Client: What is the target, and where is its site?

Consultant: It is a DUF1902 domain-containing protein from Pedobacter, possibly just one domain of it. The site spans several strands, an acidic loop and a little helix. Structures and binding effects here are all predictions from computer models, not measurements.

Client: The target sequence is: MKLSDYPSNKTVFSTIYVTRKNAPLTYVSIDEDGDIQALSDDEAEMEEAVIITVEQLLSIDPSLKTIDDIHNGASYDKDPESDIWVKS

The starting nanobody, our first template, is: QVQLQESGGGLVQAGGSLRLSCAASGHRIKYLTVGWFRQAPGKEREFVGAINRIFGTTSYADSVKDRFTISRDNAKNTVYLEMNNLKPEDTAVYYCAARKFDADSLDSPSAYDYWGQGTQVTVSS

Here is the predicted structure of the unmutated complex.
């Protein structure tokens, strides 16, 4: 399964560092309930959390399209210099 | 795989303080929920406290609230348990445990998938 297989309005938990401050995305996870988190290395406070869509997430980081084994309980780390996602 | 190693245990007098460390490898500690448990001889493993993944919100058992503090150092990939005003009843083997995702209840050992080997804390009168 790919992230693009979700409805385009599927919600994603992220932070202002990713969405407004151009911080590189370094972590994506899907919990057992199917809730998606997409985060940078920044130390975020809860007040800095934002909700976006899968469509917005894929616009922010198109390298996410290379992940083809998405499932509930999966997590992925990316080295921002290589754009390679590794299951973690 | 996630691996956890506790350290910092020892003998301390009542009223004293001690800091335990839980060093993680194989996963970034920022994305782990980490719980502390303890087991005294002849007793079941007891929840002490936990720190949630990502934002690091903490929770504590009533018996240690206001005396113990859990903190996280993401650069060292380590969670700490700072124990103040120690009492003889705090004597136990202390374990750190981890899970990759959020859970409804963090006070059960069954909620955690990865366990350290434990460190002994002994509080003398």
């Amino acid at each position: 399964m790919k992230l693009s297989d979700y409805p385009s309005n599927k919600t994603v938990f992220s932070t202002i560092y990713v969405t407004r401050k151009n911080a590189p995305l370094t972590y994506v996870s899907i919990d057992e309930d199917g809730d998606i988190q997409a985060l940078s290395d920044d130390e975020a406070e809860m007040e800095e959390a934002v909700i976006i869509t899968v469509e917005q997430l894929l616009s922010i980081d198109p390298s996410l399209k290379t992940i083809d084994d998405i499932h509930n309980g999966a997590s992925y780390d990316k080295d921002p210099e290589s754009d390679i996602w590794v299951k973690s | 795989q996630v691996q956890l190693q506790e350290s910092g245990g020892g003998l301390v007098q009542a009223g004293g303080s001690l800091r335990l460390s839980c060093a993680a490898s194989g996963h970034r500690i920022k994305y782990l929920t980490v719980g502390w448990f303890r087991q005294a001889p002849g007793k079941e493993r007891e929840f002490v406290g936990a720190i949630n993944r990502i934002f690091g919100t903490t929770s504590y058992a009533d018996s240690v609230k206001d005396r113990f503090t859990i903190s996280r150092d993401n650069a060292k990939n380590t969670v700490y348990l700072e124990m103040n005003n120690l009492k003889p009843e705090d004597t136990a083997v202390y374990y750190c445990a981890a899970r990759k995702f959020d859970a409804d209840s963090l006070d059960s050992p069954s909620a955690y998938d990865y366990w350290g080997q434990g460190t002994q804390v002994t509080v003398s009168s």

Numbering runs sequentially along each chain, not by an antibody scheme. What does the first round, with binder replacements Y31→V, I54→R and F101→S, do?

Consultant: It is predicted to destabilize the complex greatly. In the template, Y31 in CDR1 rests against target Y27 and L39, I54 in CDR2 meets L39, and F101 in CDR3 covers target S29, I30, D31 and G73. Both rings disappear, and the variant has no reliable placement, so individual effects are unclear.

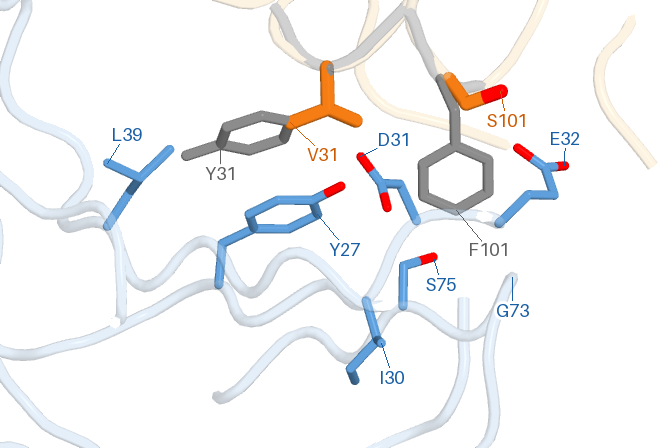
Y31→V and F101→S near target Y27, L39 and D31, with old side chains gray, new ones orange and target residues blue. Here and below, any dashes link polar atoms that lie close in one sampled model; a bond that most other predictions lack is treated as absent in the text.

Client: What about R53→N with F101→N?

Consultant: The pair comes out behind in the prediction. N53 in CDR2 keeps arginine's hydrogen bond to target Q37. N101 bonds to target S29 and the D35 backbone, but leaves I30 and G73. Those polar contacts may not repay the lost ring, though several hydrogen bonds to the acidic loop also vanish.

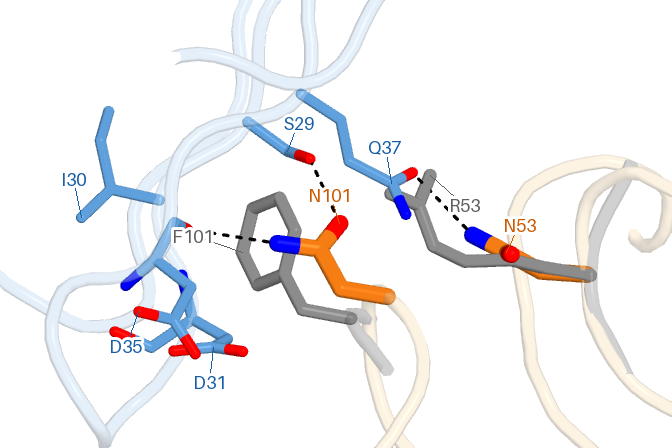
R53→N and F101→N near target S29, D35 and Q37.

Client: And R28→N, F55→M and T57→R?

Consultant: They underperform badly in silico, with no trustworthy pose. In the template, R28 in CDR1 forms salt bridges with target D41 and D77, F55 in CDR2 nestles among target F13, A44, E45 and M46, and T57 only grazes M46. Losing the charge or the ring could each matter.

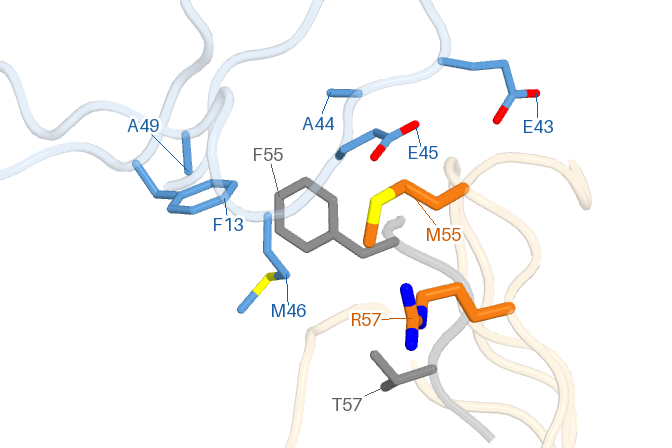
F55→M and T57→R near target F13, A44 and M46.

Client: How does R28→Y fare alone?

Consultant: It is predicted to diminish binding sharply, and the model cannot settle on a placement. Tyrosine is large but neutral, so it cannot reproduce the salt bridges to target D41 and D77.

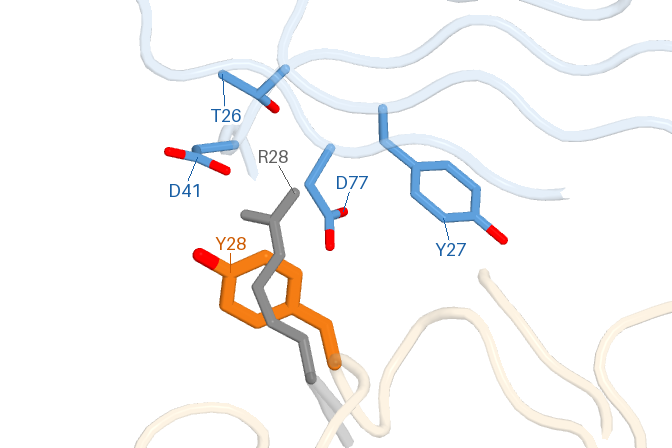
R28→Y near target D41 and D77.

Client: What happens with I54→F and F55→R?

Consultant: They fall far behind in the prediction, leaving the pose uncertain. Phenylalanine might crowd target L39, while arginine brings charge to the largely nonpolar patch around target F13 and M46. Neither effect is isolated.

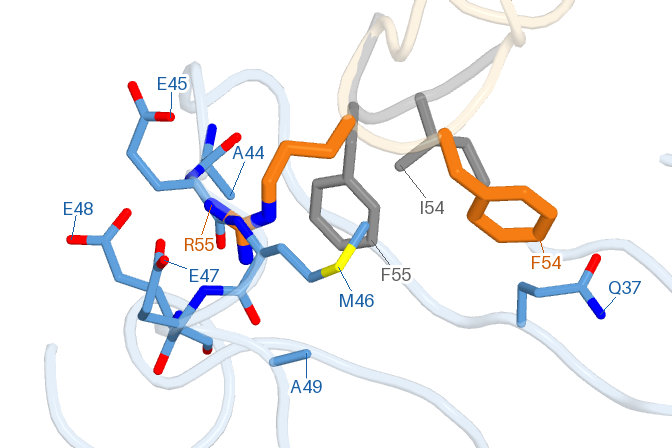
I54→F and F55→R near target Q37, A44 and M46.

Client: Take H27→L, Y31→P and F101→R.

Consultant: Strong destabilization is predicted, with no dependable pose. Binder H27 normally touches target S88. Proline removes Y31's ring and hydrogen bond to the target S40 backbone, and may distort CDR1, while arginine displaces the aromatic face at 101.

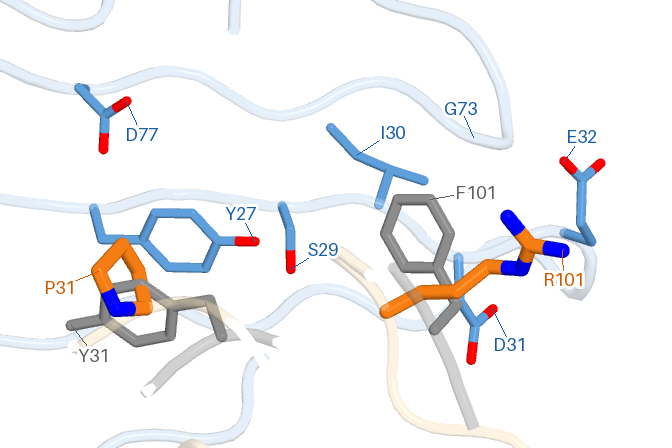
Y31→P and F101→R near target Y27, D31 and G73.

Client: What of K30→A, I54→V and R99→K?

Consultant: This variant underperforms heavily in silico and cannot be placed with confidence. Alanine cannot make K30's hydrogen bonds to the backbone of target D41 and D42, and valine offers L39 less surface. R99 in CDR3 only brushes target E32, so I suspect it least.

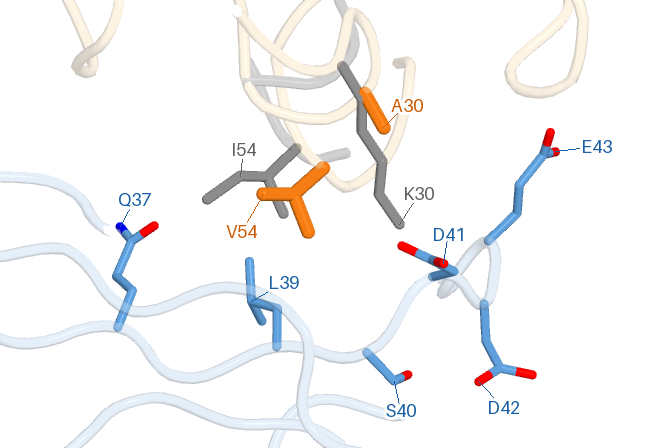
K30→A and I54→V near target L39, D41 and D42.

Client: And R28→N by itself?

Consultant: It is predicted to diminish binding severely, again without a credible pose. That could suffice to explain the third round. Both neutral replacements fare poorly, suggesting that target D41 and D77 favor arginine's charge and reach.

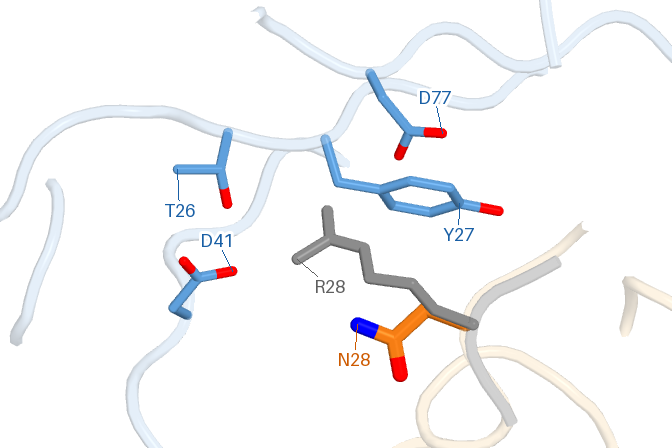
R28→N near target D41 and D77.

Client: What does Y31→R do?

Consultant: It is predicted to stabilize the complex and becomes the template. Arginine keeps tyrosine's contact with target Y27 and its bond to the S40 backbone. It gives up L39, but adds a hydrogen bond to T26 and a salt bridge to D41. Its long stem and charged tip seem to suit an aromatic residue beside an acidic loop.

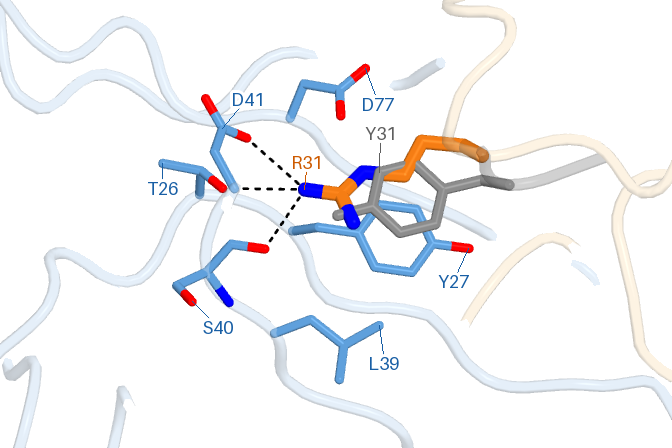
Y31→R near target T26, Y27, S40 and D41.

Client: Next, I54→T, S108→D and P109→E?

Consultant: Together they outperform the template in silico and are carried forward. Threonine retains the contact isoleucine now makes with target F13, and adds a hydrogen bond to Q37. Binder R53 gains a bond to target S29, and R99 a salt bridge to E32. CDR3 positions 108 and 109 make no lasting contact before or after, but threonine cannot take sole credit.

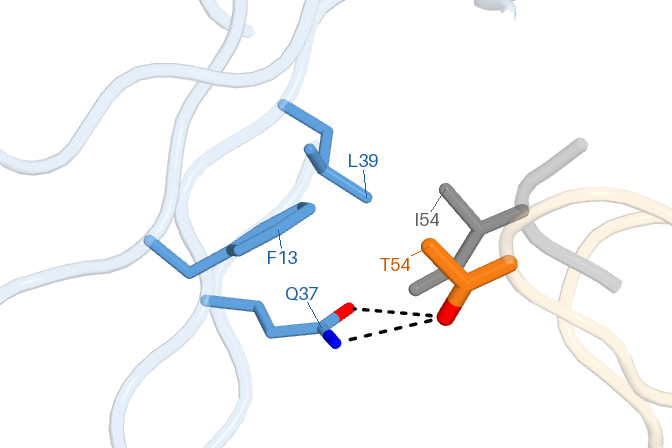
I54→T near target F13, Q37 and L39.

Client: And N52→E with S105→H?

Consultant: They are predicted to boost binding, so both join the template. Neither position, in CDR2 and CDR3 respectively, steadily touches the target in either form, and some contacts elsewhere lapse. The contacts do not explain this gain.

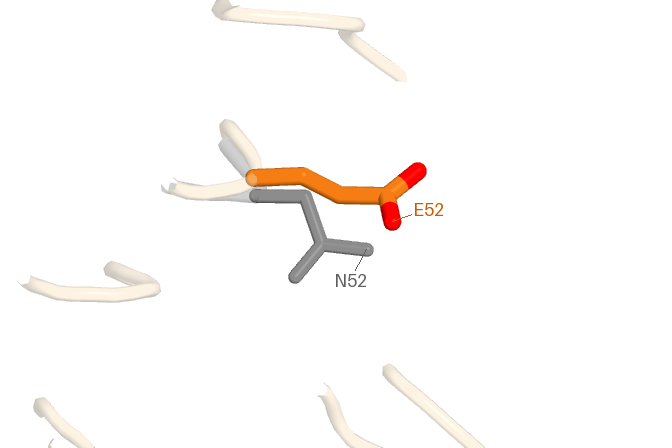
N52→E, with no target residue close enough to draw.

Client: What about R31→Q?

Consultant: It comes out far behind in the prediction. Glutamine still touches target Y27, but loses L39, the S40 backbone bond and the D41 salt bridge. A shorter, neutral side chain apparently cannot span this spot.

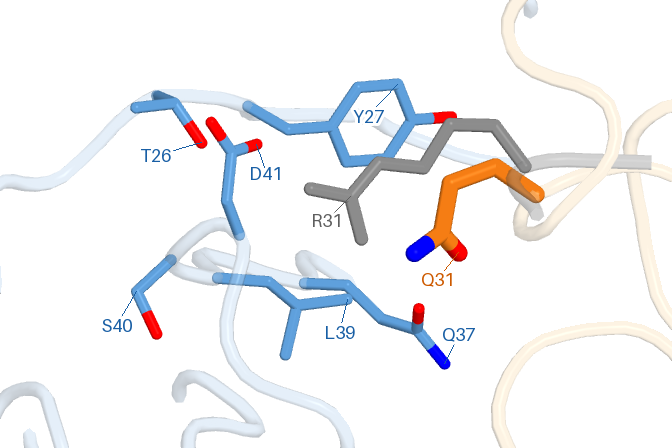
R31→Q near target Y27, L39, S40 and D41.

Client: How about R31→Y, T54→I and R99→T?

Consultant: The combination is predicted to destabilize the complex markedly. Nonpolar contacts with target Y27 and L39 survive, but position 31 loses its salt bridge to D41, 54 its hydrogen bond to Q37, and 99 its salt bridge to E32. Packing alone seems insufficient.

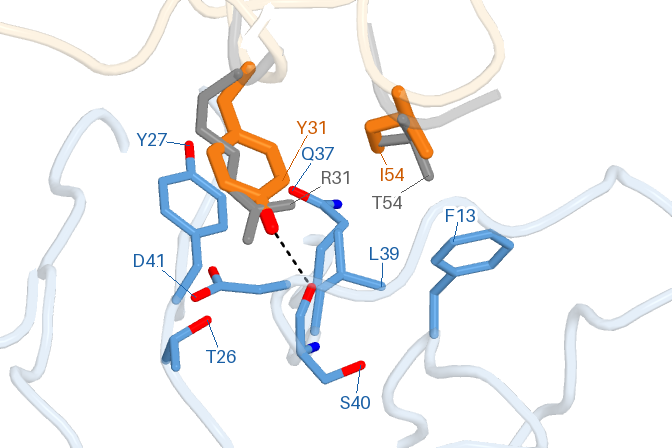
R31→Y and T54→I near target Y27, Q37, L39 and D41.

Client: And H27→K with F55→Y?

Consultant: They underperform by a wide margin in silico. Lysine adds hydrogen bonds to target S75 and S88, while tyrosine loses target F13 and picks up A49. Salt bridges from binder K30 to target E43 and from R99 to E32 also go. The hydroxyl may shift the ring, though either replacement could be responsible.

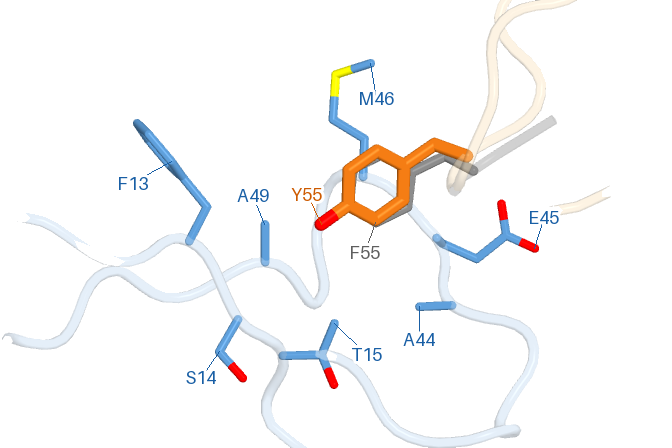
F55→Y near target F13, M46 and A49.

Client: What do T57→I and F101→Y give?

Consultant: A steep drop in binding is predicted. Isoleucine makes fuller contact with target M46. Tyrosine bonds to the target G73 backbone but loses phenylalanine's contacts with S29 and E32, perhaps sitting less snugly. Their effects cannot be separated.

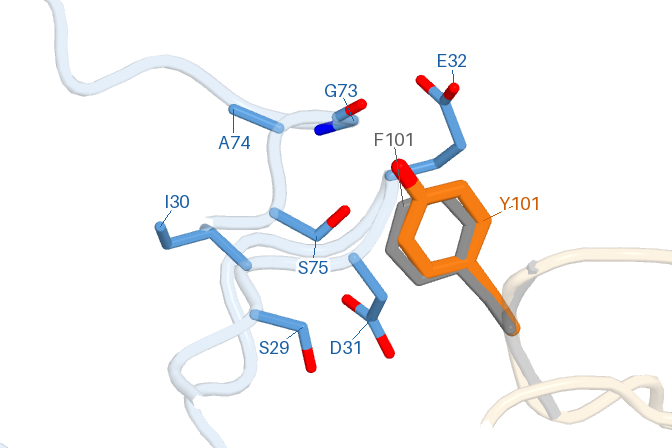
F101→Y near target S29, E32 and G73.

Client: Consider R53→F, R99→P and F101→I.

Consultant: That set trails far behind in the prediction, with no convincing placement. It removes the groups through which R53 bonds to target Y27 and S29 and R99 pairs with E32, along with the flat ring at 101.

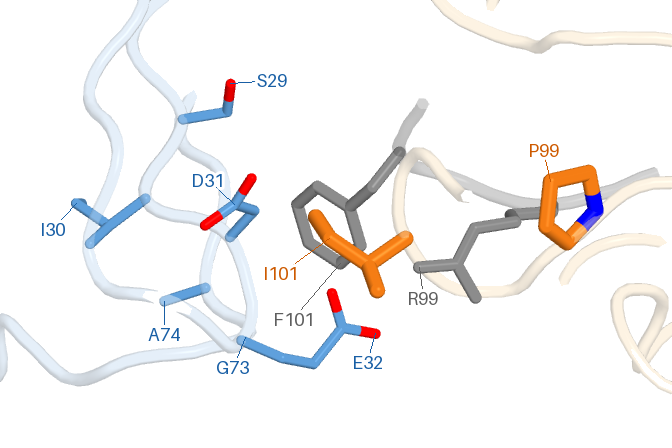
R99→P and F101→I near target D31, E32 and G73.

Client: And R31→T with R53→W?

Consultant: They are predicted to diminish binding drastically, and the pose is unresolved. Threonine is neutral and probably too short for target D41, while bulky tryptophan may not reproduce arginine's bonds to target Y27 and S29.

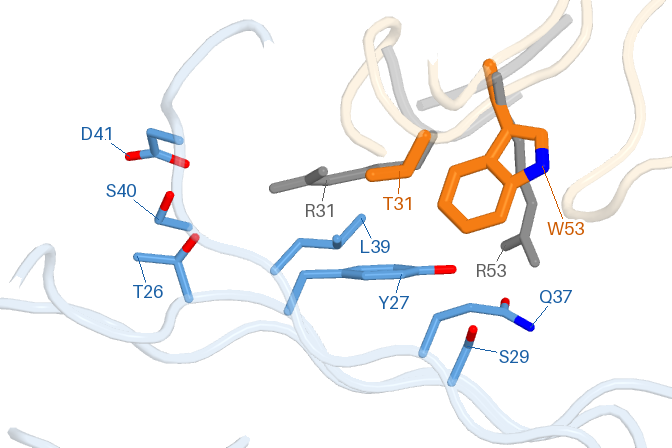
R31→T and R53→W near target Y27, S29 and D41.

Client: Which design is best overall?

Consultant: The template carrying Y31→R, N52→E, I54→T, S105→H, S108→D and P109→E. It comes out far ahead of the start in the prediction, with a confidently modelled interface.

Its sequence is: QVQLQESGGGLVQAGGSLRLSCAASGHRIKRLTVGWFRQAPGKEREFVGAIERTFGTTSYADSVKDRFTISRDNAKNTVYLEMNNLKPEDTAVYYCAARKFDADHLDDESAYDYWGQGTQVTVSS

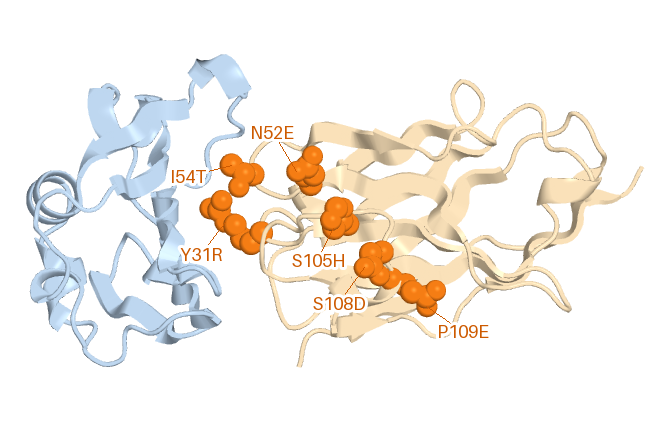
The final complex, with the target pale blue, the binder pale orange and side chains that differ from the start as orange spheres.

Client: So what does this target want from a binder?

Consultant: Above all, the predictions favor long, positive side chains in CDR1 facing the acidic loop. Single replacements support arginine at binder positions 28 and 31, both pairing with target D41, and argue against the neutral alternatives tried there.

The remaining evidence comes from combined replacements and is less certain. It favors K30 beside target E43, R53 bonding to target Y27 and S29, small polar T54 by target Q37, and R99 opposite target E32. Phenylalanine is favored at 55, against target F13 and M46, and at 101, over target S29, D31 and G73. The predictions discourage removing those positive charges or changing either ring, even to tyrosine.